Mutating a minibinder against V-type ATP synthase subunit E

The target is V-type ATP synthase subunit E from a Candidatus Woesearchaeota archaeon, or possibly one domain of it: MQVFGNVESLKKAIENKYSSIIKDAEKEKQKQLAEIDKELKKKLELLKSHMKTETDAEVKKTTSMILSAAKLKAKKEFEEKREAIIESVFEGAEKKARDIAHSKDYTDFVKKSMPNTKGLSVAGDSDYYSKVFPELKVDKNIIGVKFESEKLVYDFTLDSIIASKKDILRHEVSKILFS

The starting design is a 66-residue minibinder: MDKDLKEAIEEVEEYIAPFLIYGGGVVKTDGEDEEEVEEEDEFWDERYEKMWEAMLRLRRLRRRLR

The site combines helical surface with an exposed strand edge. The binder's first helix lies along the target from Val89 to Ile100, and the loop after it reaches Tyr106 and Phe109. A binder strand pairs with the target's backbone from Lys151 to Asp155, while the second helix covers the target's Leu169 to Phe178. Throughout, residues numbered up to 66 are the binder's, and higher numbers are the target's.

All the structures and outcomes here come from prediction rather than experiment. Each design adds mutations to the best one so far, called the parent.

Design 1, E14Q/L56E, is predicted to leave binding about the same. Gln14 sits closer against the target's Lys96 than the glutamate did, while position 56 gives up a marginal touch on Ile176. New contacts elsewhere, including a salt bridge from the binder's Glu46 to Lys112, bring no net gain, and the starting design remains the parent.

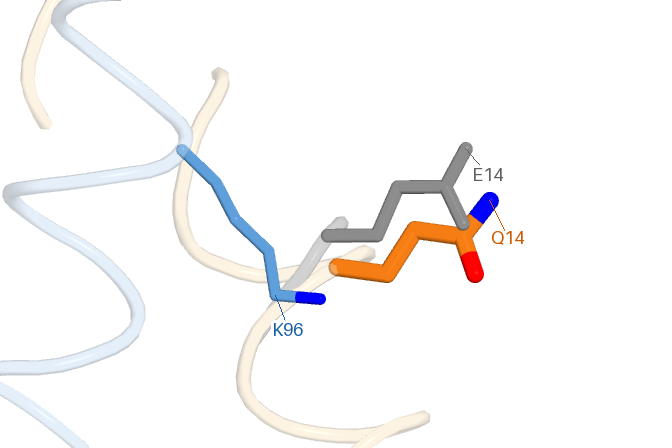
E14Q beside the target's Lys96, with the old side chain in gray, the new one in orange and target residues in blue. The close-ups each come from a single predicted structure, whose polar contacts are dashed; the text goes by what most predictions agree on, which may be fewer bonds.

Design 2 carries V12Y/Y48G and is predicted to weaken binding greatly. Val12 and Tyr48 only graze the target's Val89 and Lys165 in the parent, yet the mutant cannot be placed reliably on the target. A bulky tyrosine may crowd the interface, or glycine may destabilize the second helix, but the two effects cannot be separated.

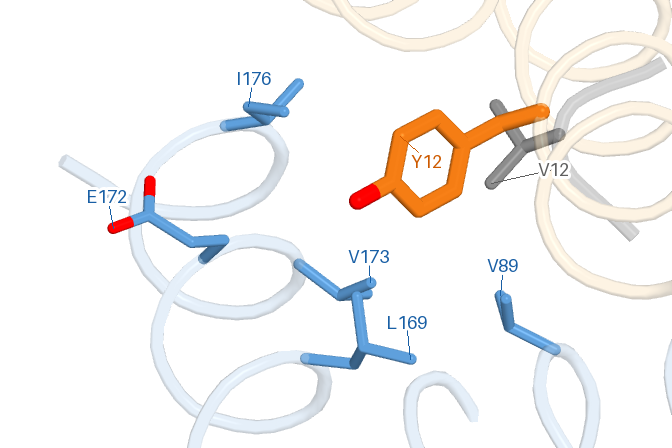
V12Y with the target's Val89, Leu169, Glu172, Val173 and Ile176.

In design 3, E13Q/Y22F/R62V is predicted to strengthen binding greatly. Gln13 keeps the glutamate's contacts with the target's Val89, Gly92, Ala93 and Lys96, and its amide, which can donate a hydrogen bond, adds one to the backbone of Ser88. Phe22 stays against Ile100, Tyr106 and Phe109 and also meets Asp105. Val62 gives up the arginine's hold on Leu177 but remains on Phe178, a suitably nonpolar partner.

The whole pose shifts too, bringing the binder's Ile9 and Val12 onto the target helix and Glu40 into a salt bridge with Lys112. No single mutation can claim the gain, and all three pass into the new parent.

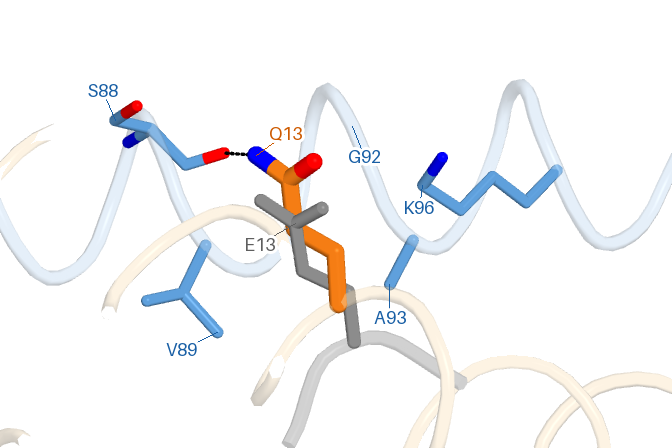
E13Q with the target's Ser88, Val89, Gly92, Ala93 and Lys96.

Design 4, K28R/E36W, is predicted to be helpful. Arg28 rests on the target's Leu152 just as the lysine did. The more visible change is at position 36, where a glutamate that hardly reached Lys165 becomes a broad ring lying across Ile161, Ser164 and Lys165. Burying that surface plausibly helps, though the binder's Glu38 also gains a salt bridge to Lys165, and Glu39 takes over from Glu40 at Lys112. This design becomes the parent.

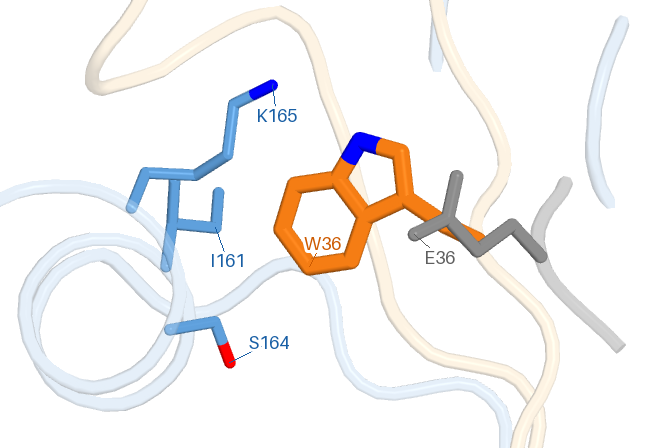
E36W with the target's Ile161, Ser164 and Lys165.

With I16L/L20F, design 5 is predicted to bind about as well as the parent. Leu16 touches the target's Phe90 and Ala93, as isoleucine did. Phe20 leaves Ala93 and reaches Phe90, Ile162, Lys165 and Lys166, while the binder's Val12 comes off Val89. The wider reach yields no overall advantage, so the parent stays.

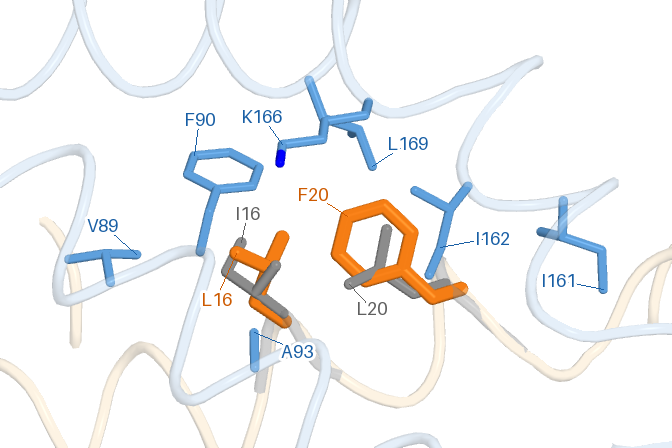
L20F and I16L among target residues including Phe90, Ala93, Ile162 and Leu169.

Design 6 combines E14A/L20M/L58T and is predicted to be very harmful. Ala14 cannot make the salt bridge that Glu14 now forms with the target's Lys96. Met20 trades Leu169 for Phe90 and Ile162, and Thr58 still meets Leu177, but with a smaller, more polar side chain. Lost charge pairing and poorer hydrophobic cover could both contribute.

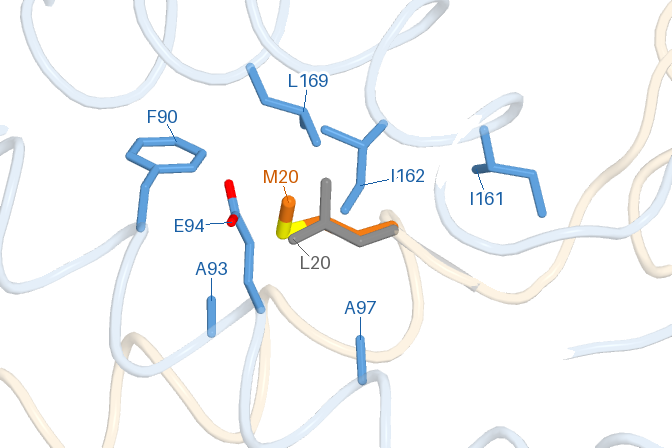
L20M among target residues including Phe90, Ala93, Glu94 and Ile162.

The F19D/T29E pair in design 7 is predicted to be harmless, with no gain either. Asp19 stays by the target's Leu169 and adds a salt bridge and a backbone hydrogen bond with Lys165. Glu29 keeps its backbone pairing with Lys151 but loses the threonine's contacts with Glu150 and Leu152. The changes may cancel, and neither is carried forward.

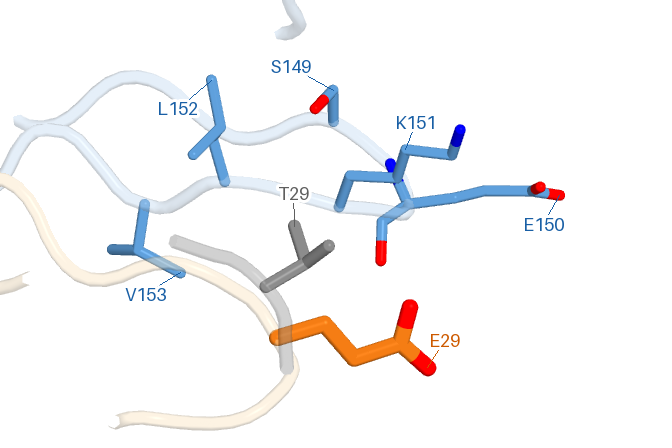
T29E beside the target's Ser149 through Val153.

Design 8, G25A/F43I, is predicted to strengthen binding. Ala25 keeps the glycine's backbone hydrogen bond with the target's Asp155, and neighboring Val26 now settles against Leu152. Position 43 has no lasting contact with the target before or after, and Glu39 loses its salt bridge to Lys112. The contacts explain little, although replacing a flexible glycine may steady the pairing strand. Both mutations join the parent.

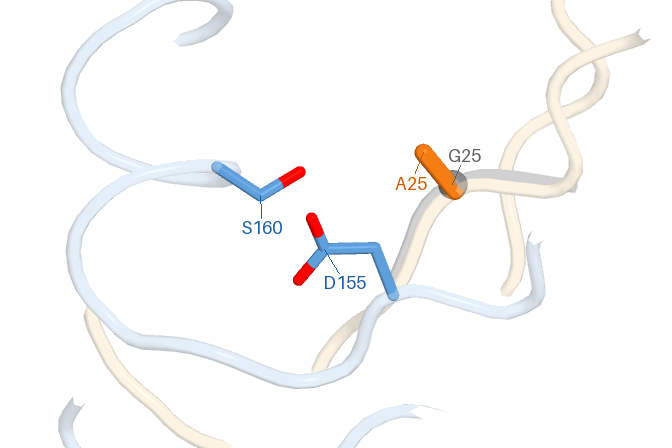
G25A with the target's Asp155 and Ser160.

For design 9, I16L/E40L, the prediction is weaker binding. Leu16 again preserves the contacts with Phe90 and Ala93. In this parent Glu40 is paired with the target's Lys112 once more, and leucine exchanges that salt bridge for a faint touch on Phe109. The bridge from Glu38 to Lys165 also goes. Since I16L was tolerated in design 5, the lost charge pairs are the likelier cause.

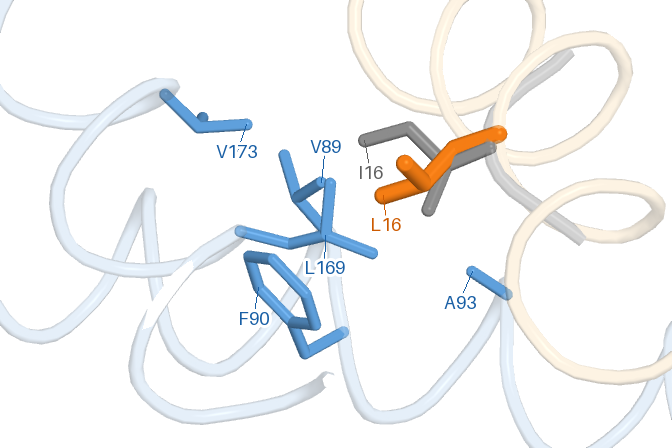
I16L with the target's Val89, Phe90, Ala93, Leu169 and Val173.

Design 10 introduces I9A/E14D and is predicted to be harmful. Ile9 lies against the target's Ser88 and Val89, whereas alanine scarcely reaches Val89, and the binder's Val12 loses that residue too. Asp14 retains the salt bridge to Lys96. This points toward thinner packing around Val89, though the shorter acid may also play a part.

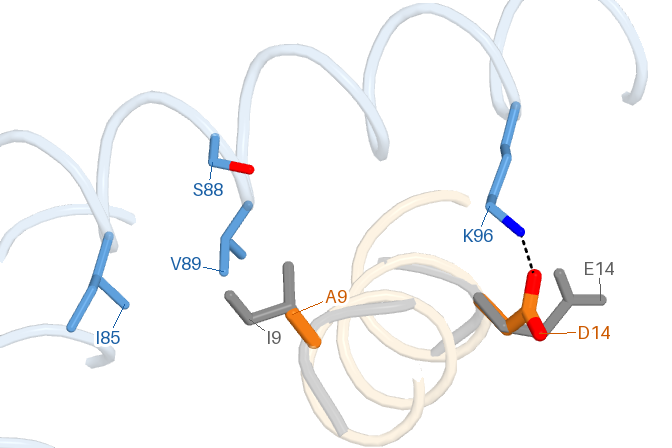
I9A and E14D with the target's Ile85, Ser88, Val89 and Lys96.

In design 11, L20F/I21M/G24S is predicted to weaken binding. Phe20 again leaves Ala93 for a wider patch. Met21 keeps the isoleucine's partners, the target's Ile100, Ala101, Tyr106 and Leu158, and adds Ala97. Ser24 makes firmer contact with Phe156, while Val26 slips off Leu152. Touching more of the target need not mean fitting it better, and flexible methionine may suit this pocket less than branched isoleucine.

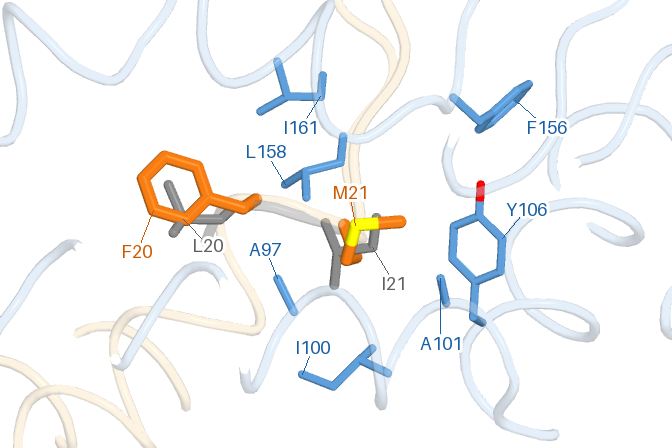
I21M and L20F among target residues including Ala97, Ile100, Tyr106 and Leu158.

Design 12, I21L/R59E, is predicted to weaken binding sharply. Leu21 meets the same target residues as isoleucine, though with a different shape. Glu59 stays on Leu177 but cannot donate the hydrogen bond that arginine gives to the backbone of Ile176, and Val26 again loses Leu152. Either the altered branching or the charge reversal could be responsible.

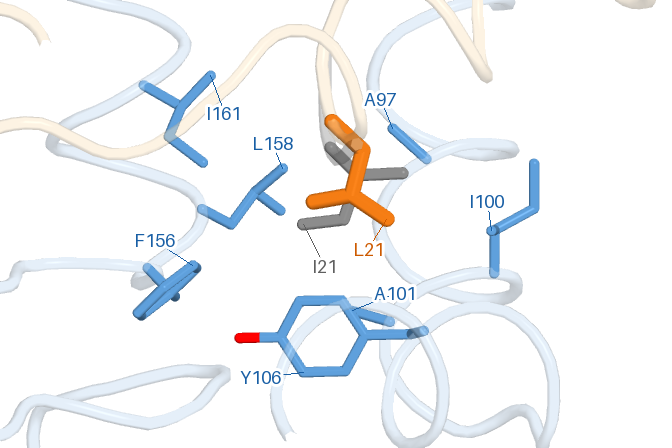
I21L among target residues including Ile100, Ala101, Tyr106 and Leu158.

Design 13 brings I9M/A25L, which is predicted to make little difference. Met9 covers the target's Ser88 and Val89 as isoleucine does, something alanine failed to do. Leu25 keeps the hydrogen bond with Asp155, which runs through the backbone and so may tolerate a larger side chain. The parent is unchanged.

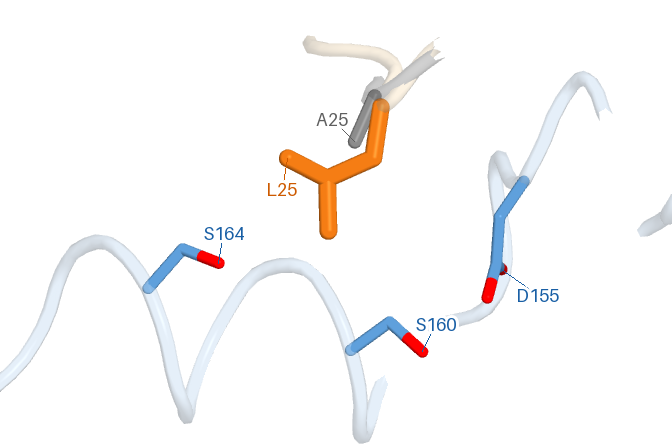
A25L with the target's Asp155, Ser160 and Ser164.

The mutations of design 14, E14S/L20F/I21M, are predicted to be harmful. Ser14 loses the salt bridge to the target's Lys96. Phe20 moves from Ala93 and Glu94 toward a patch that includes Leu158, Ile161 and Ile162, and Met21 again adds Ala97. The strand pairing also changes, with Val26 replacing Ala25 opposite Asp155. L20F was tolerated in design 5, so suspicion falls more on its companions, though neither is tested alone.

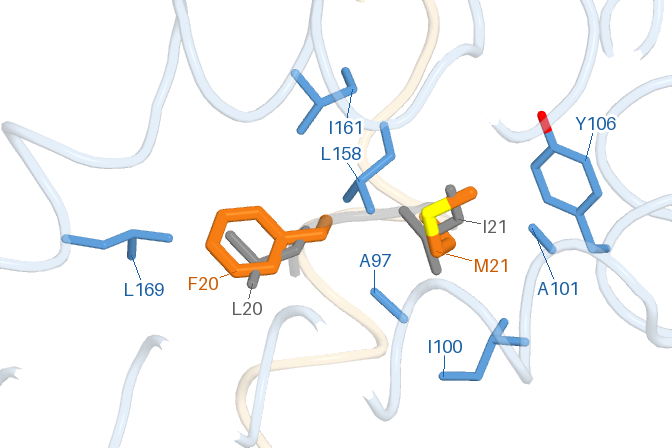
L20F and I21M among target residues including Ala97, Tyr106, Leu158 and Ile161.

Design 15, Q13R/A17Q/F22H, is predicted to be severely harmful, and no trustworthy complex emerges. In the parent, Gln13 bonds to the target's Ser88, Ala17 sits close against Ala93, Lys96 and Ala97, and Phe22 lies by Tyr106 and Phe109. Longer side chains on the helix face and a more polar ring in the loop could each disturb that fit.

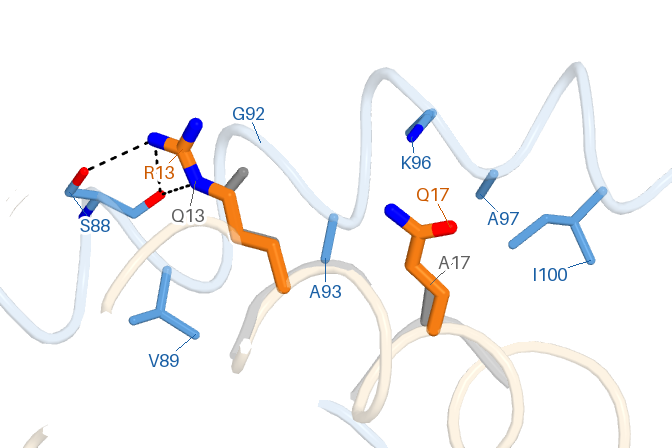
Q13R and A17Q with target residues including Ser88, Ala93, Lys96 and Ala97.

With A17F/Y48W/W52F, design 16 is predicted to bind more weakly. Phe17 keeps the alanine's partners and extends to the target's Ile100, which the binder's Pro18 no longer touches. Trp48 reaches Glu172, and Phe52 stays on Ile176. Meanwhile the strand loses Ala25's bond to Asp155 and Val26's contact with Leu152. The large ring at position 17 may be wedging the binder out of place.

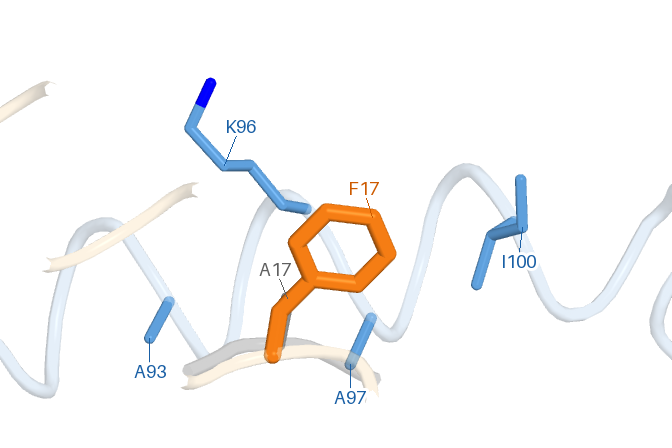
A17F with the target's Ala93, Lys96, Ala97 and Ile100.

Design 17, A17I/E39L, is predicted to weaken binding. Ile17 trades the target's Lys96 for Ile100, and its helix neighbors lose contacts: Ile16 with Ala93, Pro18 with Ile100 and Leu20 with Glu94. Leu39 keeps Phe109 and adds Phe156. Each design that enlarges Ala17 fares worse, which suggests there is little room here, although other mutations accompany it every time.

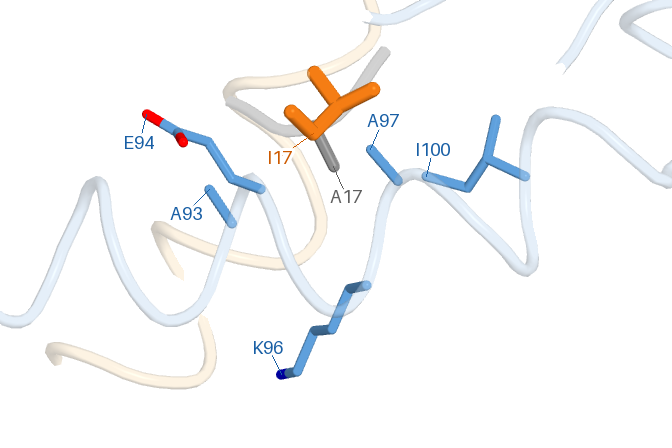
A17I with the target's Ala93, Glu94, Lys96, Ala97 and Ile100.

In design 18, G24K/E40Q is predicted to be harmful. Gly24 skims the target's Asp155 and Phe156, but lysine finds no stable partner, and the adjoining strand loses Ala25's bond to Asp155 and Val26's contact with Leu152. Neutral Gln40 gives up the salt bridge to Lys112, echoing design 9. Both the disturbed strand and the missing charge are plausible causes.

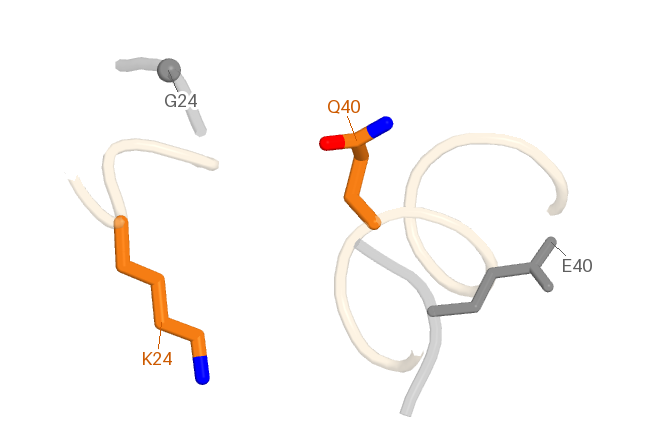
G24K and E40Q, with the old binder laid onto the new pose and no target residue near enough to draw.

The best overall is design 8, which carries E13Q/Y22F/G25A/K28R/E36W/F43I/R62V. Its interface is modelled with confidence, and it is predicted to bind far more strongly than the starting design.

Its sequence is: MDKDLKEAIEEVQEYIAPFLIFGGAVVRTDGEDEEWVEEEDEIWDERYEKMWEAMLRLRRLVRRLR

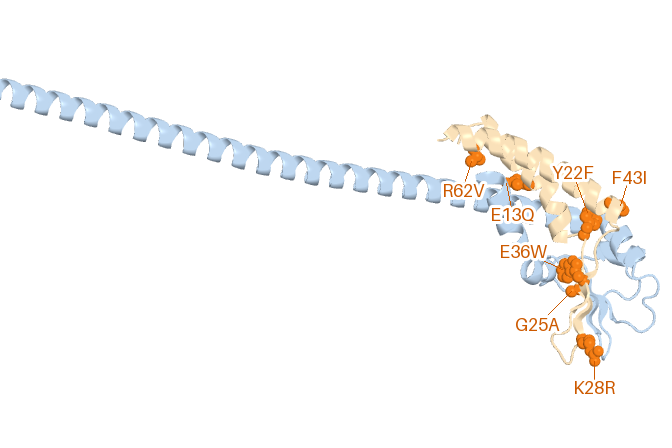
The whole final complex, with the target in pale blue, the binder in pale orange and the side chains that differ from the start as orange spheres.

Against this target, the predictions favor a binder helix that fits closely from Ser88 to Ile100. That means a sizable nonpolar residue at position 9, isoleucine or methionine, a hydrogen-bonding glutamine at 13, an acid at 14 facing Lys96, and a small alanine at 17. Ile21 and Phe22 fill the hydrophobic patch around the target's Ile100 and Tyr106. Because the mutations came in groups, these preferences for single positions are inferences.

The predictions also favor a strand at positions 25 to 29 that stays paired with the target's backbone, with Val26 against Leu152. Beyond it, they favor a broad aromatic at 36 over Ile161, and acids at 38 and 40 for Lys165 and Lys112. On the second helix, nonpolar Trp52, Met55, Leu58 and Val62 cover the target's Val173 to Phe178, and Arg59 bonds to its backbone. They disfavor bulk at 17, replacing Ile21, trimming position 9 to alanine, removing the charged partners at 14, 40 or 59, and combining a large residue at 12 with glycine at 48. Extra contacts, such as those from a larger residue at 20, bring no predicted benefit in designs that loosen the existing helix fit or strand pairing.